Mutating a nanobody against a mycobacterial helix-turn-helix protein

We begin with a nanobody of 119 residues that has no settled place on its target: modelling cannot say with confidence how the two fit together. The target is a helix-turn-helix domain-containing protein from Mycobacteriaceae, and our sequence may be just one domain of it. Every structure and binding outcome here comes from computation, not from measurement.

Here is the target: MVTYERVWDALTTTPAEADELHARSQLLHALTSLVHTRGWSVEEAARHLHLTAVRTELLIAGDINAFSLDELRALDDLTRTPGG

And here is the starting nanobody: QVQLVESGGGLVQAGGSLRLSCAASGSVSSSDPMGWYRQAPGKQRELVAAIISPRNILYADSVKGRFTISRDNAKNTVYLQMNSLKPGDTAVYYCNLLQLVGGRWQAYWGQGTQVTVSS

Backbone model:
Amino acid sequence: MVTYERVWDALTTTPAEADELHARSQLLHALTSLVHTRGWSVEEAARHLHLTAVRTELLIAGDINAFSLDELRALDDLTRTPGG
Amino acid sequence: QVQLVESGGGLVQAGGSLRLSCAASGSVSSSDPMGWYRQAPGKQRELVAAIISPRNILYADSVKGRFTISRDNAKNTVYLQMNSLKPGDTAVYYCNLLQLVGGRWQAYWGQGTQVTVSS
């Protein structure tokens, strides 16, 4: 029986695909956790993250298909910049 | 002990539709990810669609907008509605179920069902 460490390894054909989905899921989880910890409404999160309300709802819902890796990295940078 | 039984494959003209079904039995949970893969002769098996959770559904780019995966949790059955079929969709389609056991994911596979799309 072949087993996998990450669900993404079982779902994808190449290690590169699995690595990208893993990175996206980790960043998405960090961002959704931040929104929850800060107690932000959809409108507050949208303002802080520079997103539309629709895109913010997709982020909060954890929709991995709605954001590219580059977009998630940019959002993560926004949350880690001092003085914000 | 997981068994997967696929059905619904066949011969269809280009532009047509088919619906595949895969019933999972044994020690299964409605939270176990399920999906469809396909393999054409001489090619690697590729992901077609998977339900990881109700809000995390993946599709291969080549089938987005044409194929829809859905699941009946009460029956532990996953469906693949295939519309606007093309000759390039011809392949053996395999059902898959993943279980997290002891911190690692185990994959179970069906025997496959042939889909043939004629021009």

Residues are numbered sequentially along each chain, not by an antibody scheme. Each variant is made from the best design so far, which we call the parent sequence.

We start with a change to the binder's CDR2 loop, N56L/I57L, and the predicted outcome is an improvement. The nanobody now takes up a definite position. Its Leu56 rests against the target's Trp8, Ser25 and Ile64, while its Leu57 forms backbone-to-backbone hydrogen bonds with target Gly62 and Ile64. Leucine plausibly suits that largely hydrophobic patch better than polar asparagine, though we cannot separate the two mutations. Both go forward as the parent sequence.

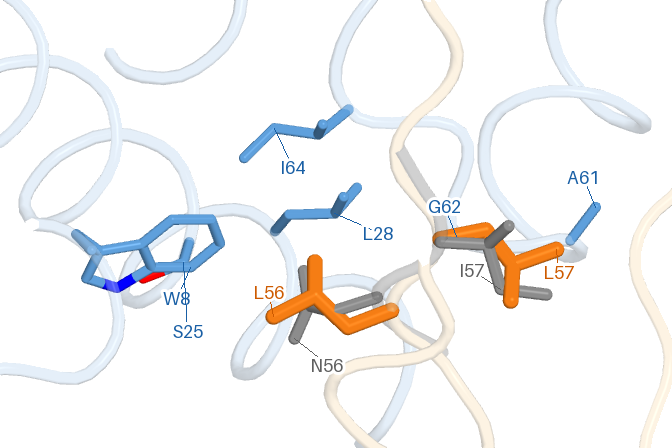
N56L/I57L near target Trp8, Ser25, Gly62 and Ile64, with the old binder laid onto the new pose, old side chains in gray, new ones in orange and target residues in blue. Only one of the repeated predictions is pictured each time, with dashes for its possible hydrogen bonds; some don't hold up in repeat predictions, and the text doesn't count them.

As a variant of this parent, R55K/L56P is predicted to be a weaker binder. The parent's Arg55 only grazes the target, around His29, Ser33 and His36, whereas Leu56 is properly seated. The variant cannot be placed reliably. Lysine keeps the charge, so we might suspect proline, which restricts the backbone and lacks leucine's reach.

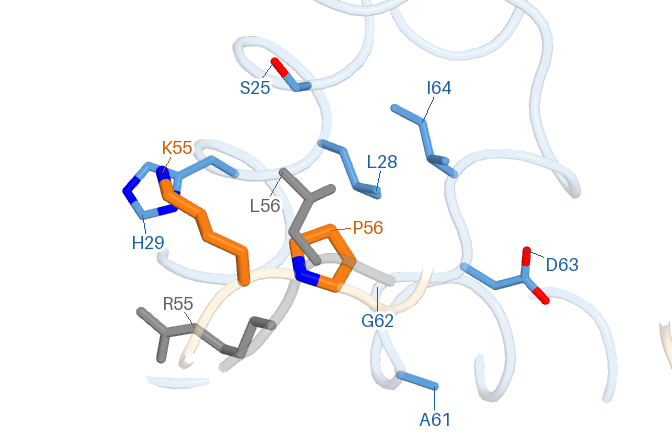
R55K/L56P laid onto the parent's pose, near target Ser25, His29 and Ile64.

Versus the parent sequence, I52W/R55S is expected to bind worse. The binder's Ile52 sits against a hydrophobic cluster of target Val7, Trp8 and Leu11, and after the mutations no clear arrangement emerges. Tryptophan may be too bulky there, although losing Arg55 could also matter.

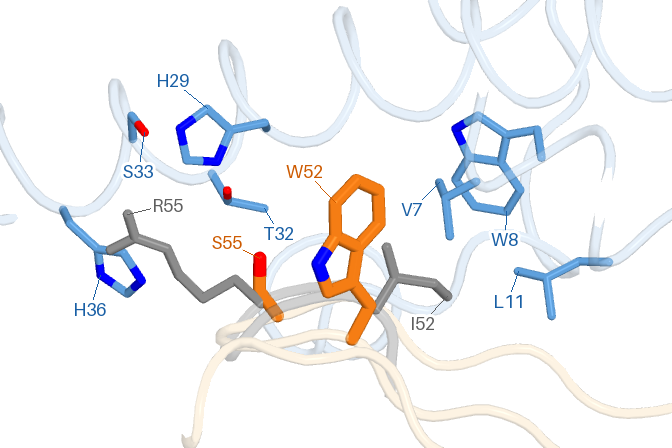
I52W/R55S with target Val7, Trp8, Leu11, Ser33 and His36.

Modelling suggests that with L57Q the binder roughly retains its affinity. Glutamine makes the same hydrogen bonds to target Gly62 and Ile64 as leucine. Those bonds join backbone to backbone, which probably explains why a polar side chain serves as well. With nothing gained, we keep Leu57.

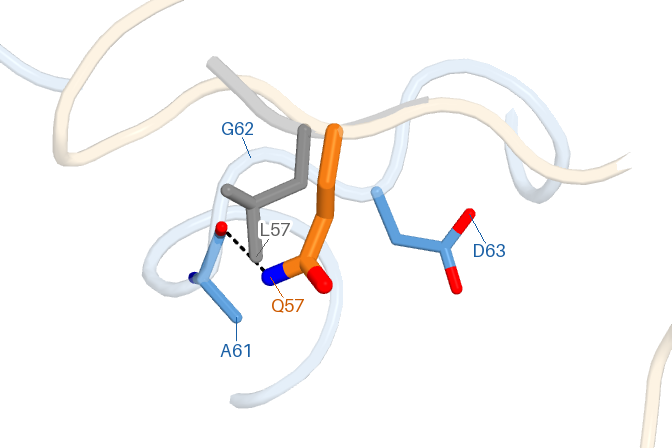
L57Q beside target Ala61, Gly62 and Asp63.

The next change is L57I/L98G, and the computed outcome is a large decline in binding. The parent's Leu98, in CDR3, lies against Ala10 and Leu11 on a target helix. The variant has no dependable fit. Glycine removes that hydrophobic side chain and loosens the backbone, a likelier cause than exchanging leucine for its isomer at 57.

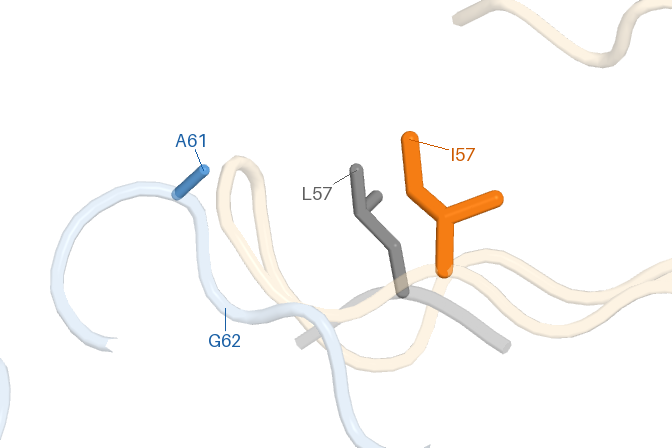
The L57I mutation of this pair, beside target Ala61 and Gly62.

The L58E variant is predicted to be a far weaker binder than its parent. Binder Leu58 touches target Ile64, and with glutamate there the complex is no longer well defined. This single mutation points to a need for hydrophobic contact, since a carboxylate is costly to strip of water beside a nonpolar surface.

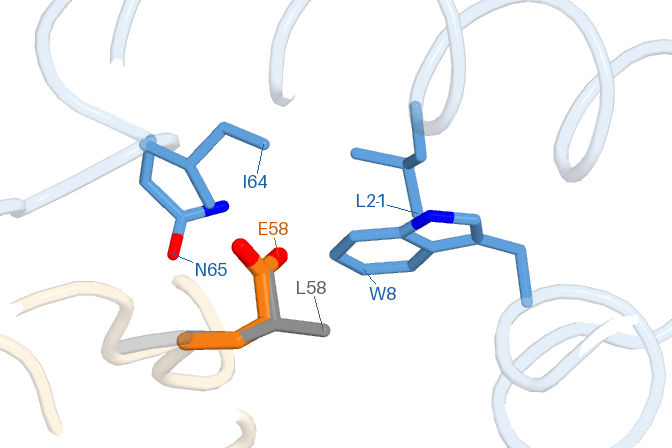
L58E laid onto the parent's pose, among target Trp8, Leu21, Ile64 and Asn65.

Against the parent sequence, I52R/L98K binds far worse in the prediction. The two original side chains cover target Val7, Trp8, Ala10 and Leu11, and the variant finds no convincing position. That patch offers no negative partner, so it presumably accommodates one or both new charges poorly.

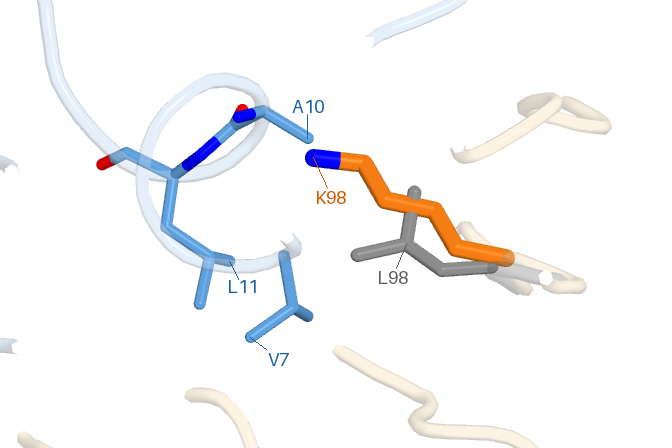
The L98K mutation laid onto the parent's pose, near target Val7, Ala10 and Leu11.

Modelling suggests that upon L57F/W105S the binder loses affinity. The parent's Trp105, in CDR3, pairs its backbone with target Tyr4 and lies along Tyr4, Arg6 and Val7. The variant's placement is uncertain. Serine may offer that stretch too little surface, or phenylalanine may sit badly at 57.

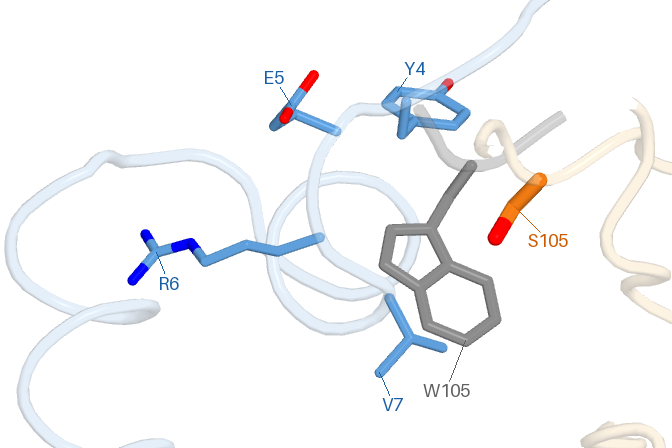
The W105S mutation beside target Tyr4, Arg6 and Val7.

Now the binder receives L56S/Q106Y, and predicted binding declines. In the parent, Leu56 occupies the patch by target Trp8 and Ile64, and Gln106 touches target Met1. We have no trustworthy structure for the variant. A small, polar serine could leave the patch underfilled, but the tyrosine may share the blame.

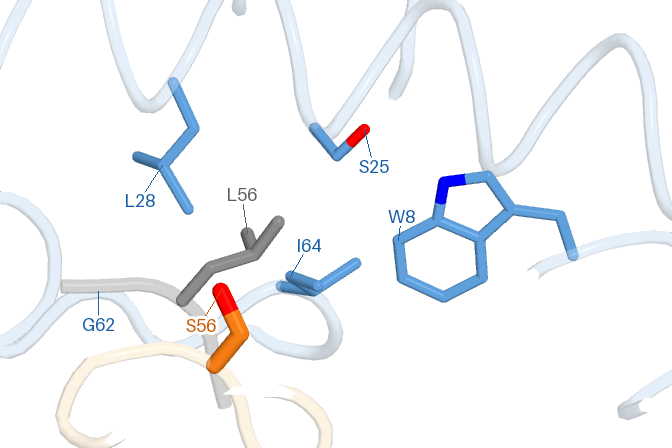
The L56S mutation among target Trp8, Ser25, Leu28 and Ile64.

As a variant of the parent sequence, Y59I/L98E is expected to be a much weaker binder. The parent's Tyr59 uses its backbone to hydrogen-bond with target Asn65, a contact we cannot follow in the poorly defined variant. Glutamate at 98 would face the target's nonpolar Ala10 and Leu11, again suggesting a misplaced charge.

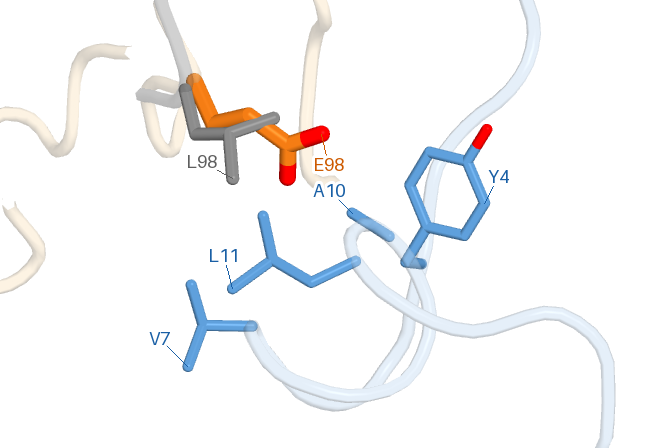
The L98E mutation laid onto the parent's pose, near target Tyr4, Val7, Ala10 and Leu11.

Compared with the parent, L57I/Y59F is predicted to bind about equally well. The backbone bonds to target Gly62, Ile64 and Asn65 all persist. The tyrosine hydroxyl therefore looks dispensable and isoleucine acceptable at 57, which strengthens our suspicion of L98G earlier. The parent sequence stays.

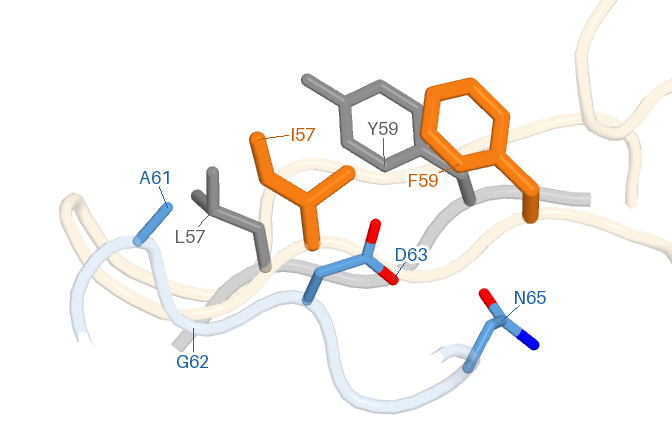
L57I/Y59F beside target Gly62, Asp63 and Asn65.

The calculations suggest that with R55Q/L56Y the binder loses affinity. The light touch of Arg55 and the packing of Leu56 against target Trp8, Ser25 and Ile64 give way to an unresolved interface. Tyrosine may be too large for that space. Proline, serine and tyrosine at 56 have each accompanied a decline, though always alongside another mutation.

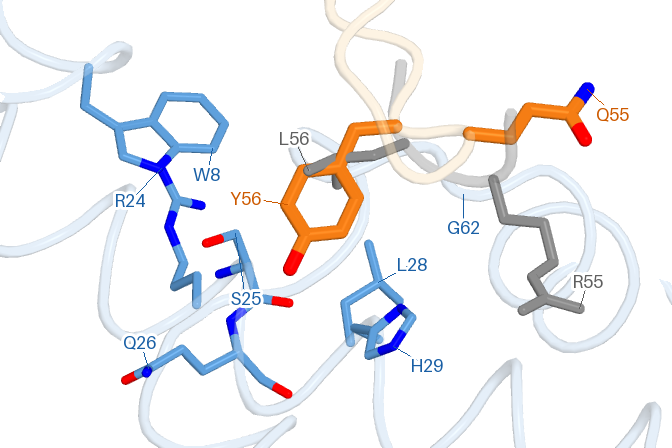
R55Q/L56Y laid onto the parent's pose, near target Trp8, Ser25, Leu28 and His29.

Another change, L57I/L98Y, brings a steep decline in computed binding. The variant cannot be positioned with confidence. Since Ile57 appears tolerated, the likely cause is tyrosine replacing leucine against target Ala10 and Leu11. This site seems to select for size and shape as well as hydrophobicity.

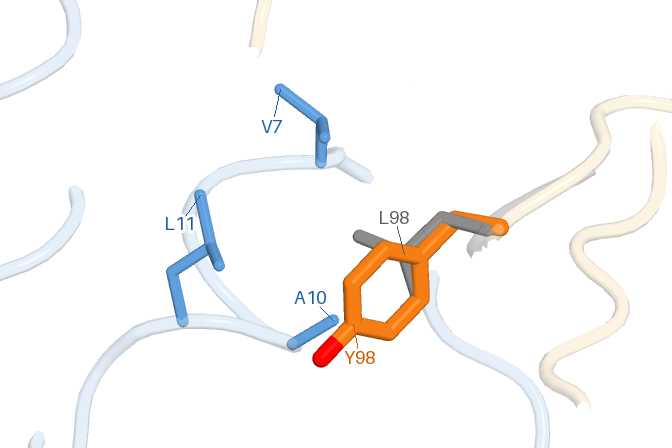
The L98Y mutation laid onto the parent's pose, near target Val7, Ala10 and Leu11.

The Y59V/R104N variant is modelled as a weaker binder than the parent. The parent's Arg104 hydrogen-bonds to both the backbone and side chain of target Thr3, and leans on Thr3 and Tyr4. No reliable complex is found for the variant. Asparagine may be too short to do that job, or valine may disturb the backbone bond from 59 to target Asn65.

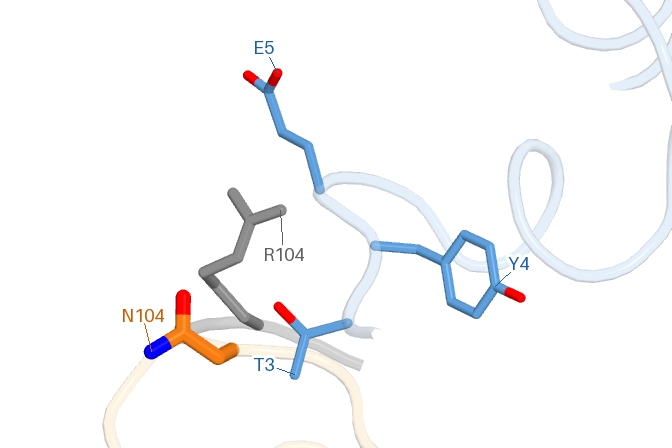
The R104N mutation laid onto the parent's pose, beside target Thr3, Tyr4 and Glu5.

Versus the parent sequence, Y59R is predicted to bind far better. Arginine keeps the backbone bond to target Asn65 and adds a salt bridge with target Asp63. Elsewhere, binder Leu57 gains contact with Asp63, while binder Ile52 loses contact with target Val7. The charge pair is the probable explanation: here a new charge has an opposite one within reach. This variant becomes the parent sequence.

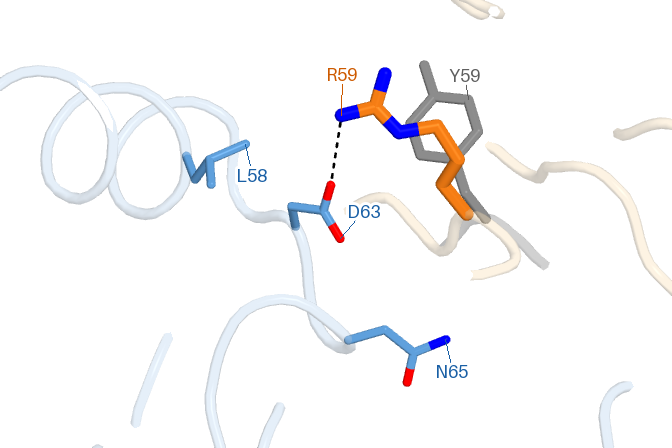
Y59R with the target's Leu58, Asp63 and Asn65.

Modelling suggests that L57Y/L58I costs the binder affinity. Tyr57 keeps the backbone bonds, spreads onto target Ala61 and Gly62, and adds a hydrogen bond to Asp63. Ile58 meets target Leu21, Ile64 and Asn65, just as leucine does in the current parent. The contacts do not explain this loss.

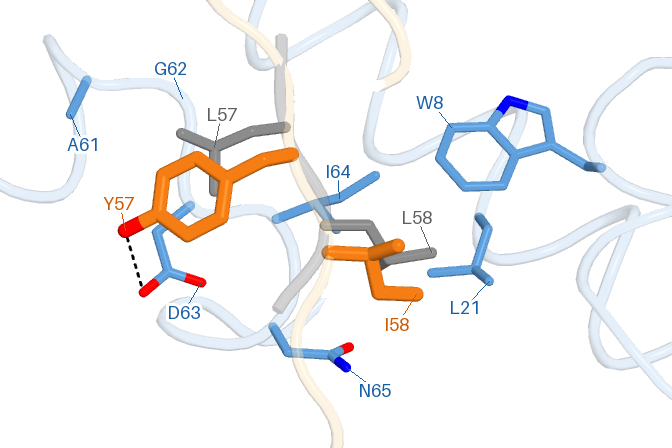
L57Y/L58I among target Leu21, Ala61, Gly62, Asp63, Ile64 and Asn65.

We move to R55H/R59K, where the predicted outcome is a decline. Lys59 preserves both the salt bridge with target Asp63 and the backbone bond to Asn65. His55 still brushes target Ala61 and Gly62, but no longer reaches the helix bearing Ser33 and His36. Arginine's length or its broad charged tip may matter at either position.

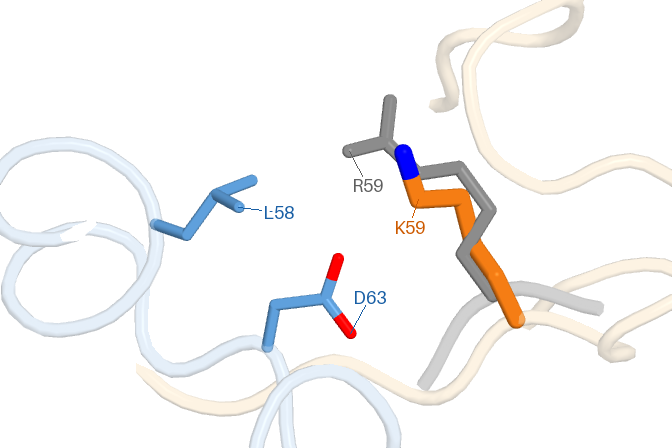
The R59K mutation beside the target's Leu58 and Asp63.

As a variant of the parent sequence, P33V/W105V is expected to be a stronger binder. In CDR1, Val33 packs against target Val7, which proline only skims. Val105 keeps tryptophan's backbone bond to target Tyr4 and its contacts with Tyr4, Arg6 and Val7, so a large ring seems unnecessary. CDR2 also adjusts: Arg55 gains a hydrogen bond to target Ser33, Leu56 trades target Trp8 for Leu28, and Ile52 loses target Leu11. We cannot credit either valine alone, and both are carried forward.

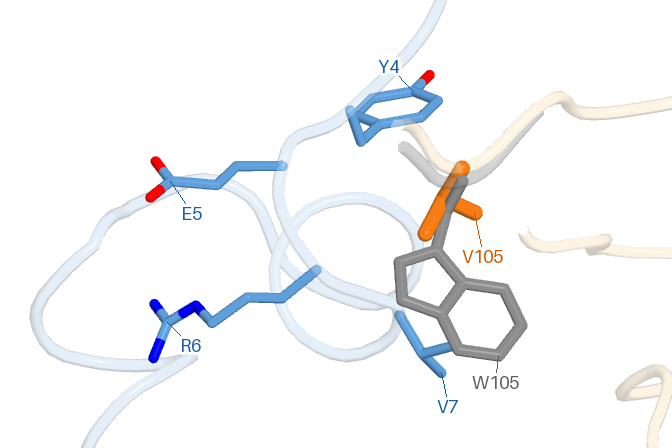
The W105V mutation beside target Tyr4, Arg6 and Val7.

Against this new parent, L57Y is computed to bind worse. Tyrosine again retains the backbone bonds, adds contact with target Ala61 and Gly62, and hydrogen-bonds to Asp63. This time the loss belongs to tyrosine alone, although the contacts give no reason for it. A residue can touch more of the target without improving the design.

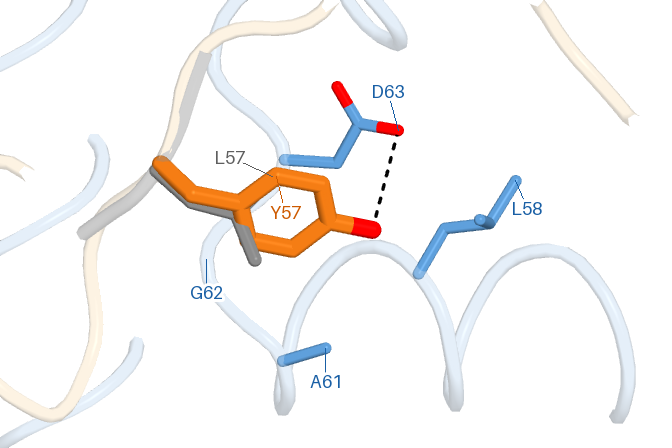
L57Y beside the target's Leu58, Ala61, Gly62 and Asp63.

The best design overall is therefore P33V/N56L/I57L/Y59R/W105V. It has a confidently modelled interface and is predicted to bind far better than the start.

Here is its sequence: QVQLVESGGGLVQAGGSLRLSCAASGSVSSSDVMGWYRQAPGKQRELVAAIISPRLLLRADSVKGRFTISRDNAKNTVYLQMNSLKPGDTAVYYCNLLQLVGGRVQAYWGQGTQVTVSS

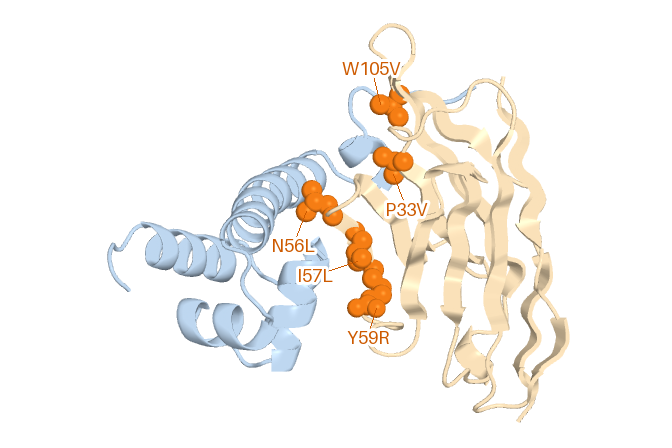
The whole final complex, with the target in pale blue, the binder in pale orange and the side chains that differ from the start as orange spheres.

So what does this target want? The predictions favor medium-sized aliphatic side chains over its hydrophobic surfaces. Binder Ile52 meets target Trp8, Leu56 sits by target Leu28 and Ile64, Leu58 covers target Leu11, Leu21 and Ile64, and Leu98 lies on target Ala10 and Leu11. Valines at 33 and 105, favored as a pair, both meet target Val7. The binder's framework adds Leu47 against target Leu11 and a hydrogen bond from Tyr37 to the backbone of target Ala10, though neither is tested by mutation.

Around that core, the predictions favor backbone pairing with the target's loops, from binder position 57 to Gly62 and Ile64 and from position 105 to Tyr4. They also favor arginine where it has a polar partner. The clearest case is Arg59 opposite target Asp63, with less direct support for Arg55 at target Ser33 and Arg104 at target Thr3.

Position 57 accepts leucine, isoleucine or glutamine, but the predictions argue against tyrosine there, and strongly against glutamate at 58. With the caution that paired mutations deserve, they also suggest keeping charges and bulky rings away from 52 and 98, and keeping leucine at 56 and 98 over anything much smaller or larger.